Side-chain edits at the interface between a nanobody and a helix-turn-helix protein

The target is an HTH cro/C1-type domain-containing protein from Eubacteriales, possibly a single domain of it, with the sequence: MVQRYHKIQMQRLYEAHPELQYLPAAVHRIARKREMPITSIIAASGLSSSGFYAAMRNCEDFRRLPNLGTFFSLSDALGVSPEKLLSEMRVLAAEDSGQNKAIN

The binder is a nanobody (VHH), and its starting sequence is: QVQLQESGGGLVQPGGSLRLSCAASGSTYKINLMGWYRQAPGKQRELVAAILEGGYTDYADSVKGRFTISRDNAKNTVYLQMNSLKPEDTAVYYCTARIYVTVKRYWGQGTQVTVSS

A model of the two together, with the target as the first chain:
Amino acid sequence: MVQRYHKIQMQRLYEAHPELQYLPAAVHRIARKREMPITSIIAASGLSSSGFYAAMRNCEDFRRLPNLGTFFSLSDALGVSPEKLLSEMRVLAAEDSGQNKAIN
Amino acid sequence: QVQLQESGGGLVQPGGSLRLSCAASGSTYKINLMGWYRQAPGKQRELVAAILEGGYTDYADSVKGRFTISRDNAKNTVYLQMNSLKPEDTAVYYCTARIYVTVKRYWGQGTQVTVSS
Repeated sequence: MVQRYHKIQMQRLYEAHPELQYLPAAVHRIARKREMPITSIIAASGLSSSGFYAAMRNCEDFRRLPNLGTFFSLSDALGVSPEKLLSEMRVLAAEDSGQNKAIN
Repeated sequence: QVQLQESGGGLVQPGGSLRLSCAASGSTYKINLMGWYRQAPGKQRELVAAILEGGYTDYADSVKGRFTISRDNAKNTVYLQMNSLKPEDTAVYYCTARIYVTVKRYWGQGTQVTVSS
């Protein structure tokens, strides 16, 4: 019951704010542009390896948002402002929306 | 461009085992996530298991302890070892791959798994 209610709330949130699921893509694209290995991002963020990958996985399938502290830690590790990280998520959401239309 | 080829499906009795494989070809980027979803007739596609490039695994509750996902990054291949199979595991199993830098997600054509006596 509670888990089903939570899943529905997360789905509605992601539908209203599709950029939220693109944190993994934004992190990887920024890291690639700055020529930073993902292992360096994990180390600089202060997250454990399992914590980093859990955060990436939880952005898929309307699962769970990372907490705000995790978001800021990732922006710090990437060397970009939180605003830049969010802006990249929005750009990637727009890029992906055209592709998903053709499949569905 | 990226193509996913599943194998290993088939007919098996309850309590039996199957091993699914899925090889990805044509990718110039690291494949960040590989996994398996399944769809039974009249039902929505649902997660079975996923594995990220760092080895983090995620399982549906209904398969925990019975199924094991693994990947060979050098071969871009994901495996699903399915033990203690039940009739409710009957479905088409779809391989998936996610490349974060291009925001692309790919699906295989599916392989049928049928568990019946």

Both chains are numbered sequentially, without an antibody numbering scheme. All structures here are computed models of the two proteins together, and all binding outcomes are predictions drawn from them rather than measurements.

The site is almost entirely helical. The binder's CDR2 lies against target Y53, A54 and R57 and reaches R63 in a loop, while framework Y37 hydrogen-bonds to target D61. CDR1 meets target H28 and R32. CDR3 spans the target stretch from Y22 to R29, forms salt bridges with E60, and touches L92, D96 and Q99.

The first candidate carries N32->R in CDR1 and is a far poorer predicted binder than the starting design. The original asparagine hydrogen-bonds to target H28, whereas the arginine variant cannot be placed on the target with confidence. A long, positively charged side chain may be hard to accommodate where a short, neutral one sits.

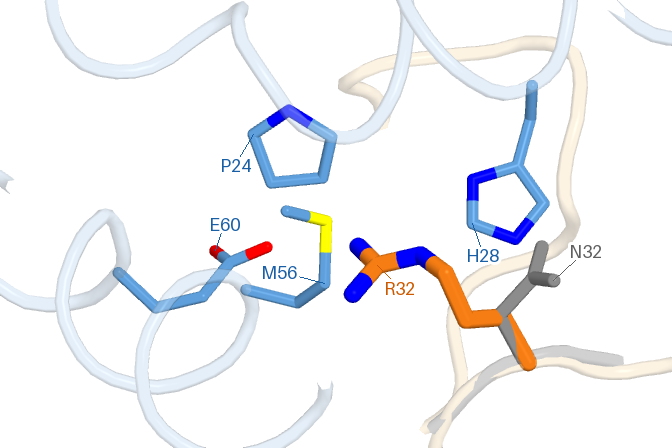
N32->R, laid onto the earlier design's pose, with the old side chain in gray, the new one in orange, and target P24, H28, M56 and E60 in blue. Each close-up shows one of several predicted models, with close polar atoms joined by dashes; the discussion ignores those that don't recur across predictions.

The edit G54->S in CDR2 is predicted to impair binding severely. The glycine only grazes target Y53, yet with serine there is no reliable model of the complex. So faint a contact explains little. Glycine allows backbone shapes that other residues resist, and the loop may depend on one.

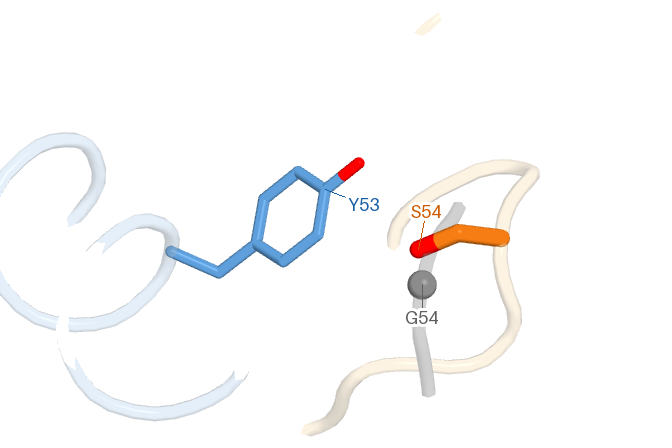
G54->S beside target Y53.

With R98->D and Y100->D together in CDR3, predicted binding is much weaker. In the starting design, R98 forms a salt bridge with target E60, and Y100 rests against target P24, A25 and H28. The variant has no dependable pose. It swaps a complementary charge for one that should repel E60 and also removes a broad aromatic surface, so either edit could be responsible.

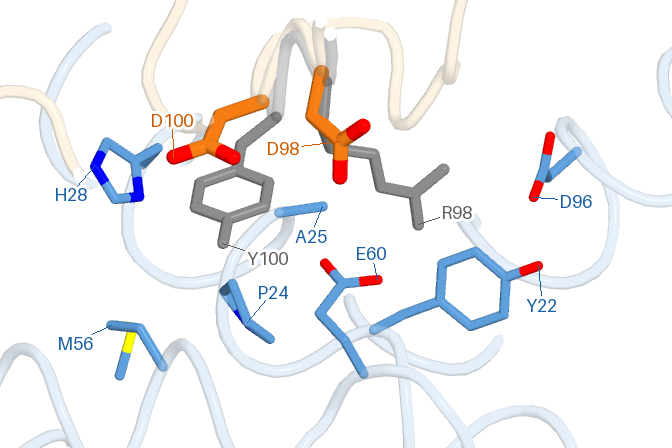
Y100->D and R98->D, laid onto the earlier design's pose, with target residues including P24, A25, H28 and E60.

The candidate with Y29->V in CDR1 is far less likely to bind, by the model. Tyrosine lies against target R32, while valine hardly reaches it. An aromatic ring offers a flat face to arginine's long chain and charged tip, which a small branched side chain probably cannot replace.

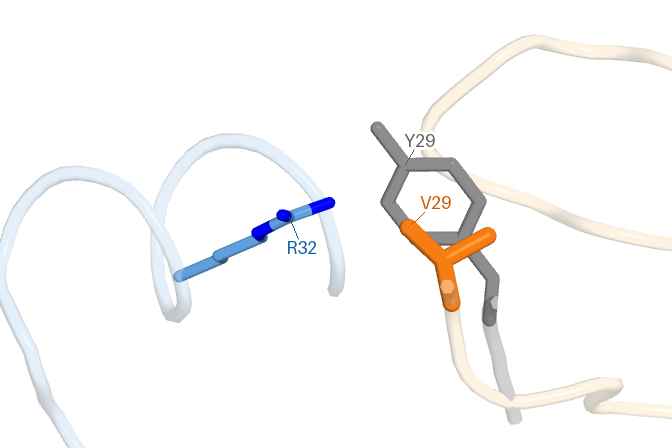
Y29->V beside target R32.

At the next position, K30->D is predicted to improve binding. The lysine has no lasting contact with the target, but aspartate forms a salt bridge with target R32, so the charge reversal plausibly turns an idle side chain into a partner. Elsewhere, binder L33 comes to rest on target R57, E53 gains a backbone hydrogen bond with target Y53, and Y56 reaches target S50. Binder Y29 and A50 lose their packing on R32 and R57, respectively. This candidate becomes the best design so far, and D30 is carried forward.

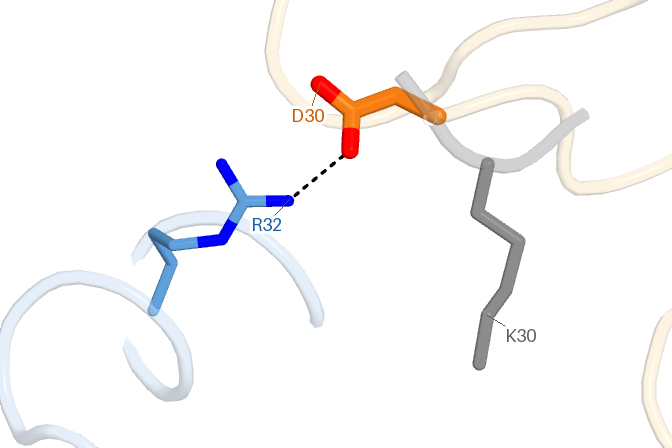
K30->D beside target R32.

On that background, T102->S in CDR3 gives weaker predicted binding. Threonine only brushes target Q99, and serine makes no persistent contact. Serine keeps the hydroxyl and lacks just a methyl group, and the small change in contacts does not account for the result.

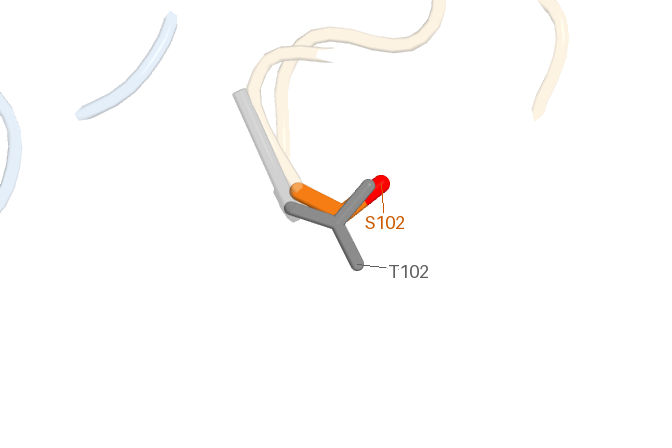
T102->S, with no target residue near enough to be drawn.

The alternative T102->A is also a poorer predicted binder than the best design so far. Alanine brushes target Q99 just as threonine does, so the contacts again offer no explanation. Both replacements lack threonine's branch next to the backbone, which may help to shape CDR3. T102 stays.

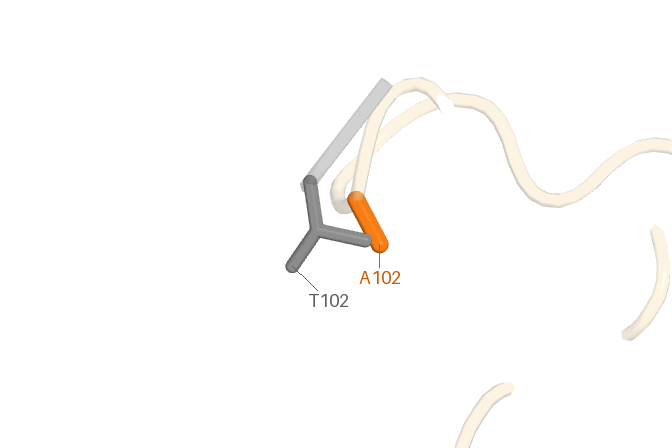
T102->A, with no target residue within drawing range.

The CDR2 edit E53->D is predicted to diminish binding. Glutamate hydrogen-bonds to target H28, packs against target Y53 and makes a backbone hydrogen bond with that tyrosine. Aspartate retains only a glancing touch on Y53, and binder Y56 loses target S50. The charge is the same but the side chain is one carbon shorter, which suggests that reach matters here.

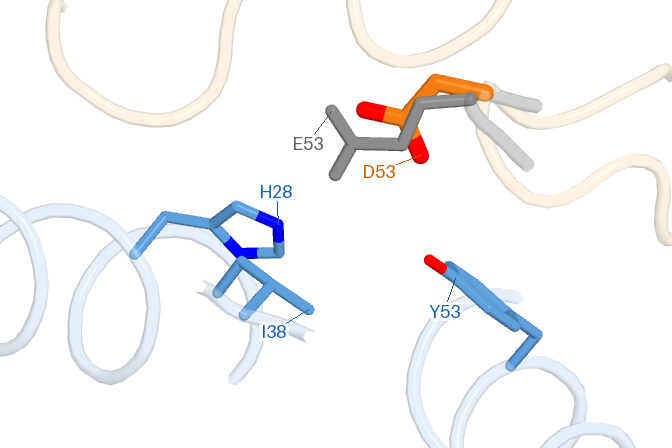
E53->D with target H28, I38 and Y53.

A candidate combining D30->Q in CDR1 with L52->M in CDR2 is more likely to bind, by the model, than the best design so far. Glutamine gives up the salt bridge with target R32 and finds no stable partner. Methionine covers target Y53 and R57 as leucine does, though its flexible, unbranched chain may fit them more closely. Binder Y29 and A50 regain their packing, and N32 hydrogen-bonds to target H28, while E53 loses both hydrogen bonds and Y56 leaves target S50. Neither edit is tested alone, so neither can take the credit, but the salt bridge at position 30 appears dispensable. Both are carried forward in the new best design so far.

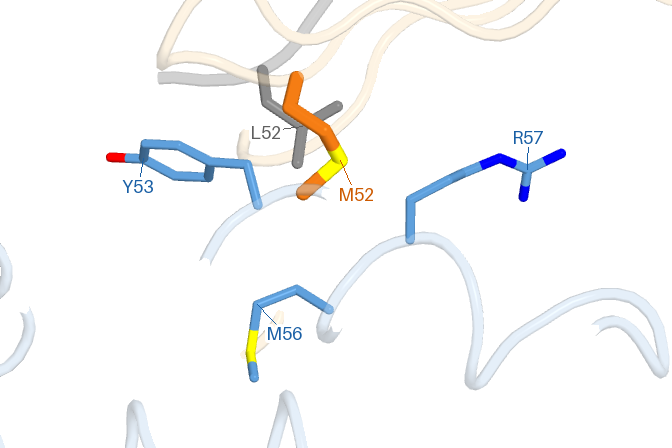
L52->M with target Y53, M56 and R57.

Predicted binding is far weaker after D58->I in CDR2. Aspartate lies against target R57 and forms salt bridges with both R57 and R63. Isoleucine touches target R57 and D61 but cannot pair with a charge. Binder L33 shifts from R57 to target E60, A50 loses R57, and Y37 loses its hydrogen bond to target D61. The binder's own D61 picks up a salt bridge with R63, and Y100 gains target A25, evidently without making up the loss. The two arginines seem to favor an acidic partner at position 58.

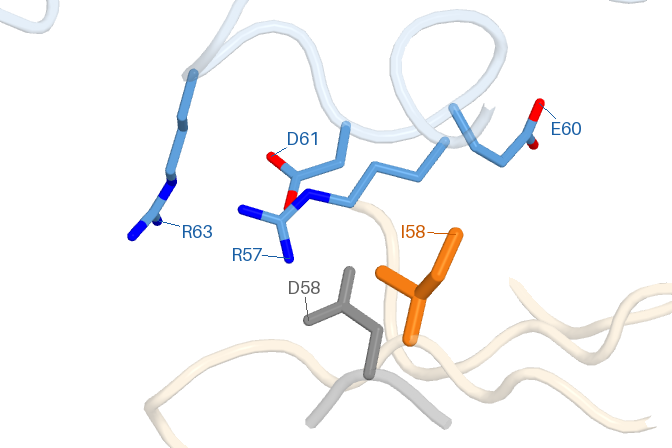
D58->I with target R57, E60, D61 and R63.

The pair L33->K in CDR1 and T102->S in CDR3 is predicted to diminish binding sharply. In the best design so far, L33 rests on target R57 and T102 has no regular contact, and the variant yields no trustworthy pose. Lysine would put a positive charge next to that arginine. However, T102->S is already unfavorable alone on an earlier background, so the loss cannot be assigned wholly to the lysine.

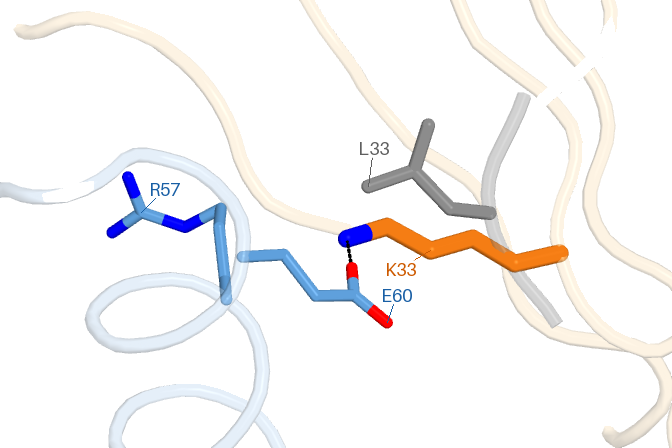
L33->K with target R57 and E60.

With Y56->L in CDR2 and Y100->T in CDR3, the candidate is a much poorer predicted binder. Y56 spreads over target Y53, A54 and R57, while Y100 lies against target P24 and H28 and hydrogen-bonds to E60. Without the two tyrosines, the model finds no convincing placement. The smaller side chains probably leave both patches poorly covered, although their separate effects are unknown.

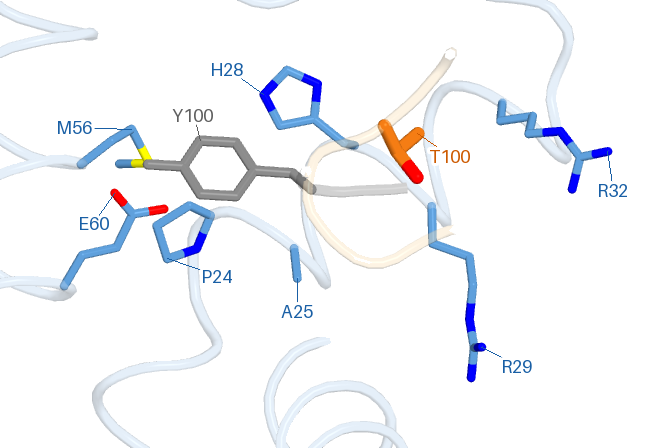
Y100->T with target residues including P24, A25, H28 and E60.

The edit Y29->F in CDR1 leaves predicted binding about the same. Phenylalanine lies against target R32 as tyrosine does, and binder K104 gains a hydrogen bond to target Q99. Taken with the valine result, this suggests that the ring matters more than its hydroxyl. The best design so far keeps Y29.

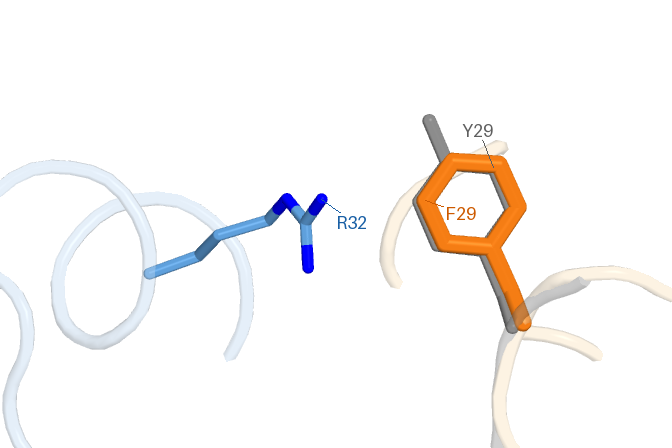
Y29->F beside target R32.

The candidate carrying R105->S in CDR3 is less likely to bind, by the model. Arginine forms salt bridges with target E60 and D61, despite sitting near the like charge of target R57, whereas serine holds no contact. Binder Y56, R98 and Y100 gain packing on target S50, E60 and A25, respectively. The attraction to the acidic patch apparently outweighs both these gains and any relief from repulsion, and R105 is retained.

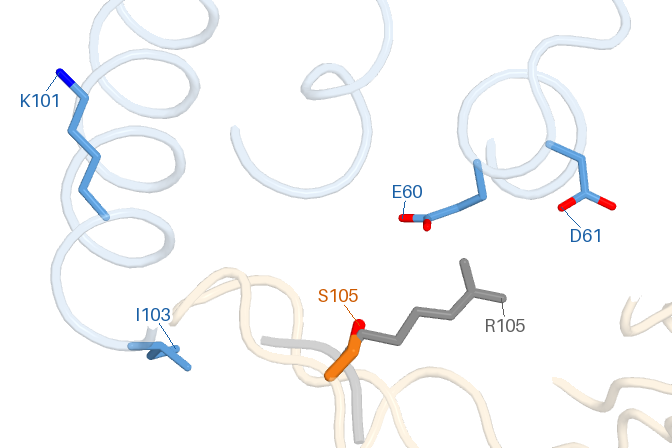
R105->S with target E60, D61, K101 and I103.

Also in CDR3, V103->N is predicted to boost binding. Valine packs against target L92 and D96. Asparagine keeps L92, contacts Y22 in place of D96, and hydrogen-bonds to both E95 and the backbone of L92. A small amide plausibly suits this partly polar patch because it can pack and donate hydrogen bonds at once. Binder Y56 and R98 gain packing on target S50 and E60, and R105 no longer sits close to target R57. Against this, R105 loses its bridge to target D61, D58 comes near that same acidic residue, and N32 loses its hydrogen bond to H28. N103 is carried forward in the new best design so far.

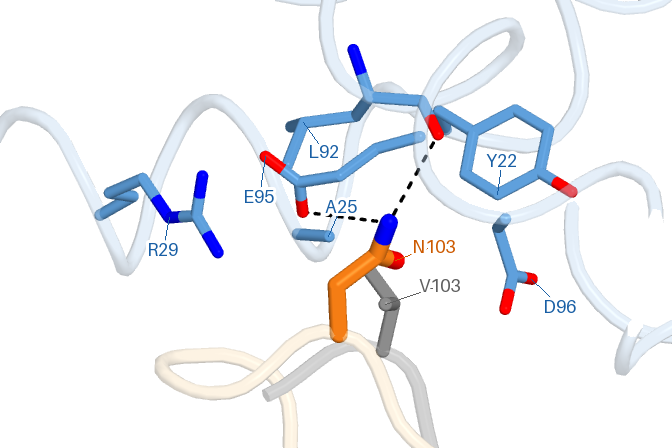
V103->N with target residues including Y22, L92, E95 and D96.

The CDR2 edit E53->L gives far weaker predicted binding. In the best design so far, glutamate once again hydrogen-bonds to target H28 and lies against Y53, while the leucine variant has no credible pose. Leucine's side chain cannot hydrogen-bond and aspartate's falls short, so this position seems to need both length and a polar tip.

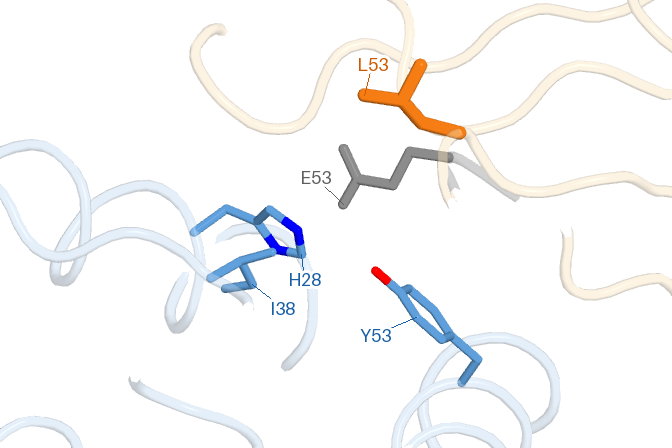
E53->L, laid onto the earlier design's pose, with target H28, I38 and Y53.

The best design overall differs from the start by K30->Q, L52->M and V103->N. It is a far better predicted binder than the starting design, and its interface is modelled with confidence. Its sequence is: QVQLQESGGGLVQPGGSLRLSCAASGSTYQINLMGWYRQAPGKQRELVAAIMEGGYTDYADSVKGRFTISRDNAKNTVYLQMNSLKPEDTAVYYCTARIYVTNKRYWGQGTQVTVSS

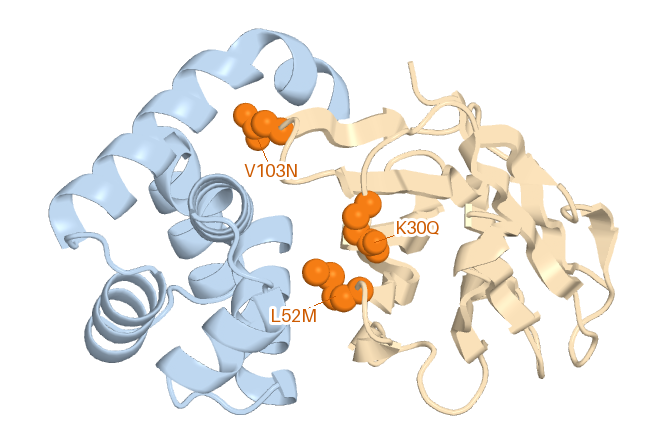
The whole final complex, with the target in pale blue, the binder in pale orange, and the side chains that differ from the start as orange spheres.

For this target, the predictions favor a binder that matches the charges around R57, E60 and R63. That means an acid at binder position 58 for the two arginines and an arginine at 105 for E60. They also favor glutamate at 53 to reach target H28, an aromatic ring at 29 against target R32, and a small amide at 103 for target L92 and E95. R98, Y56, Y100 and the hydrophobic L33 make central contacts and seem worth keeping, although each is changed only alongside another edit. Methionine at 52, over target Y53 and R57, is favored in combination with glutamine at 30, a position that needs no salt bridge. The predictions argue against arginine at 32, a shorter or nonpolar side chain at 53, a small one at 29, and removing the charge at 58 or 105. They also favor leaving G54 and T102 alone, even though both make little contact with the target.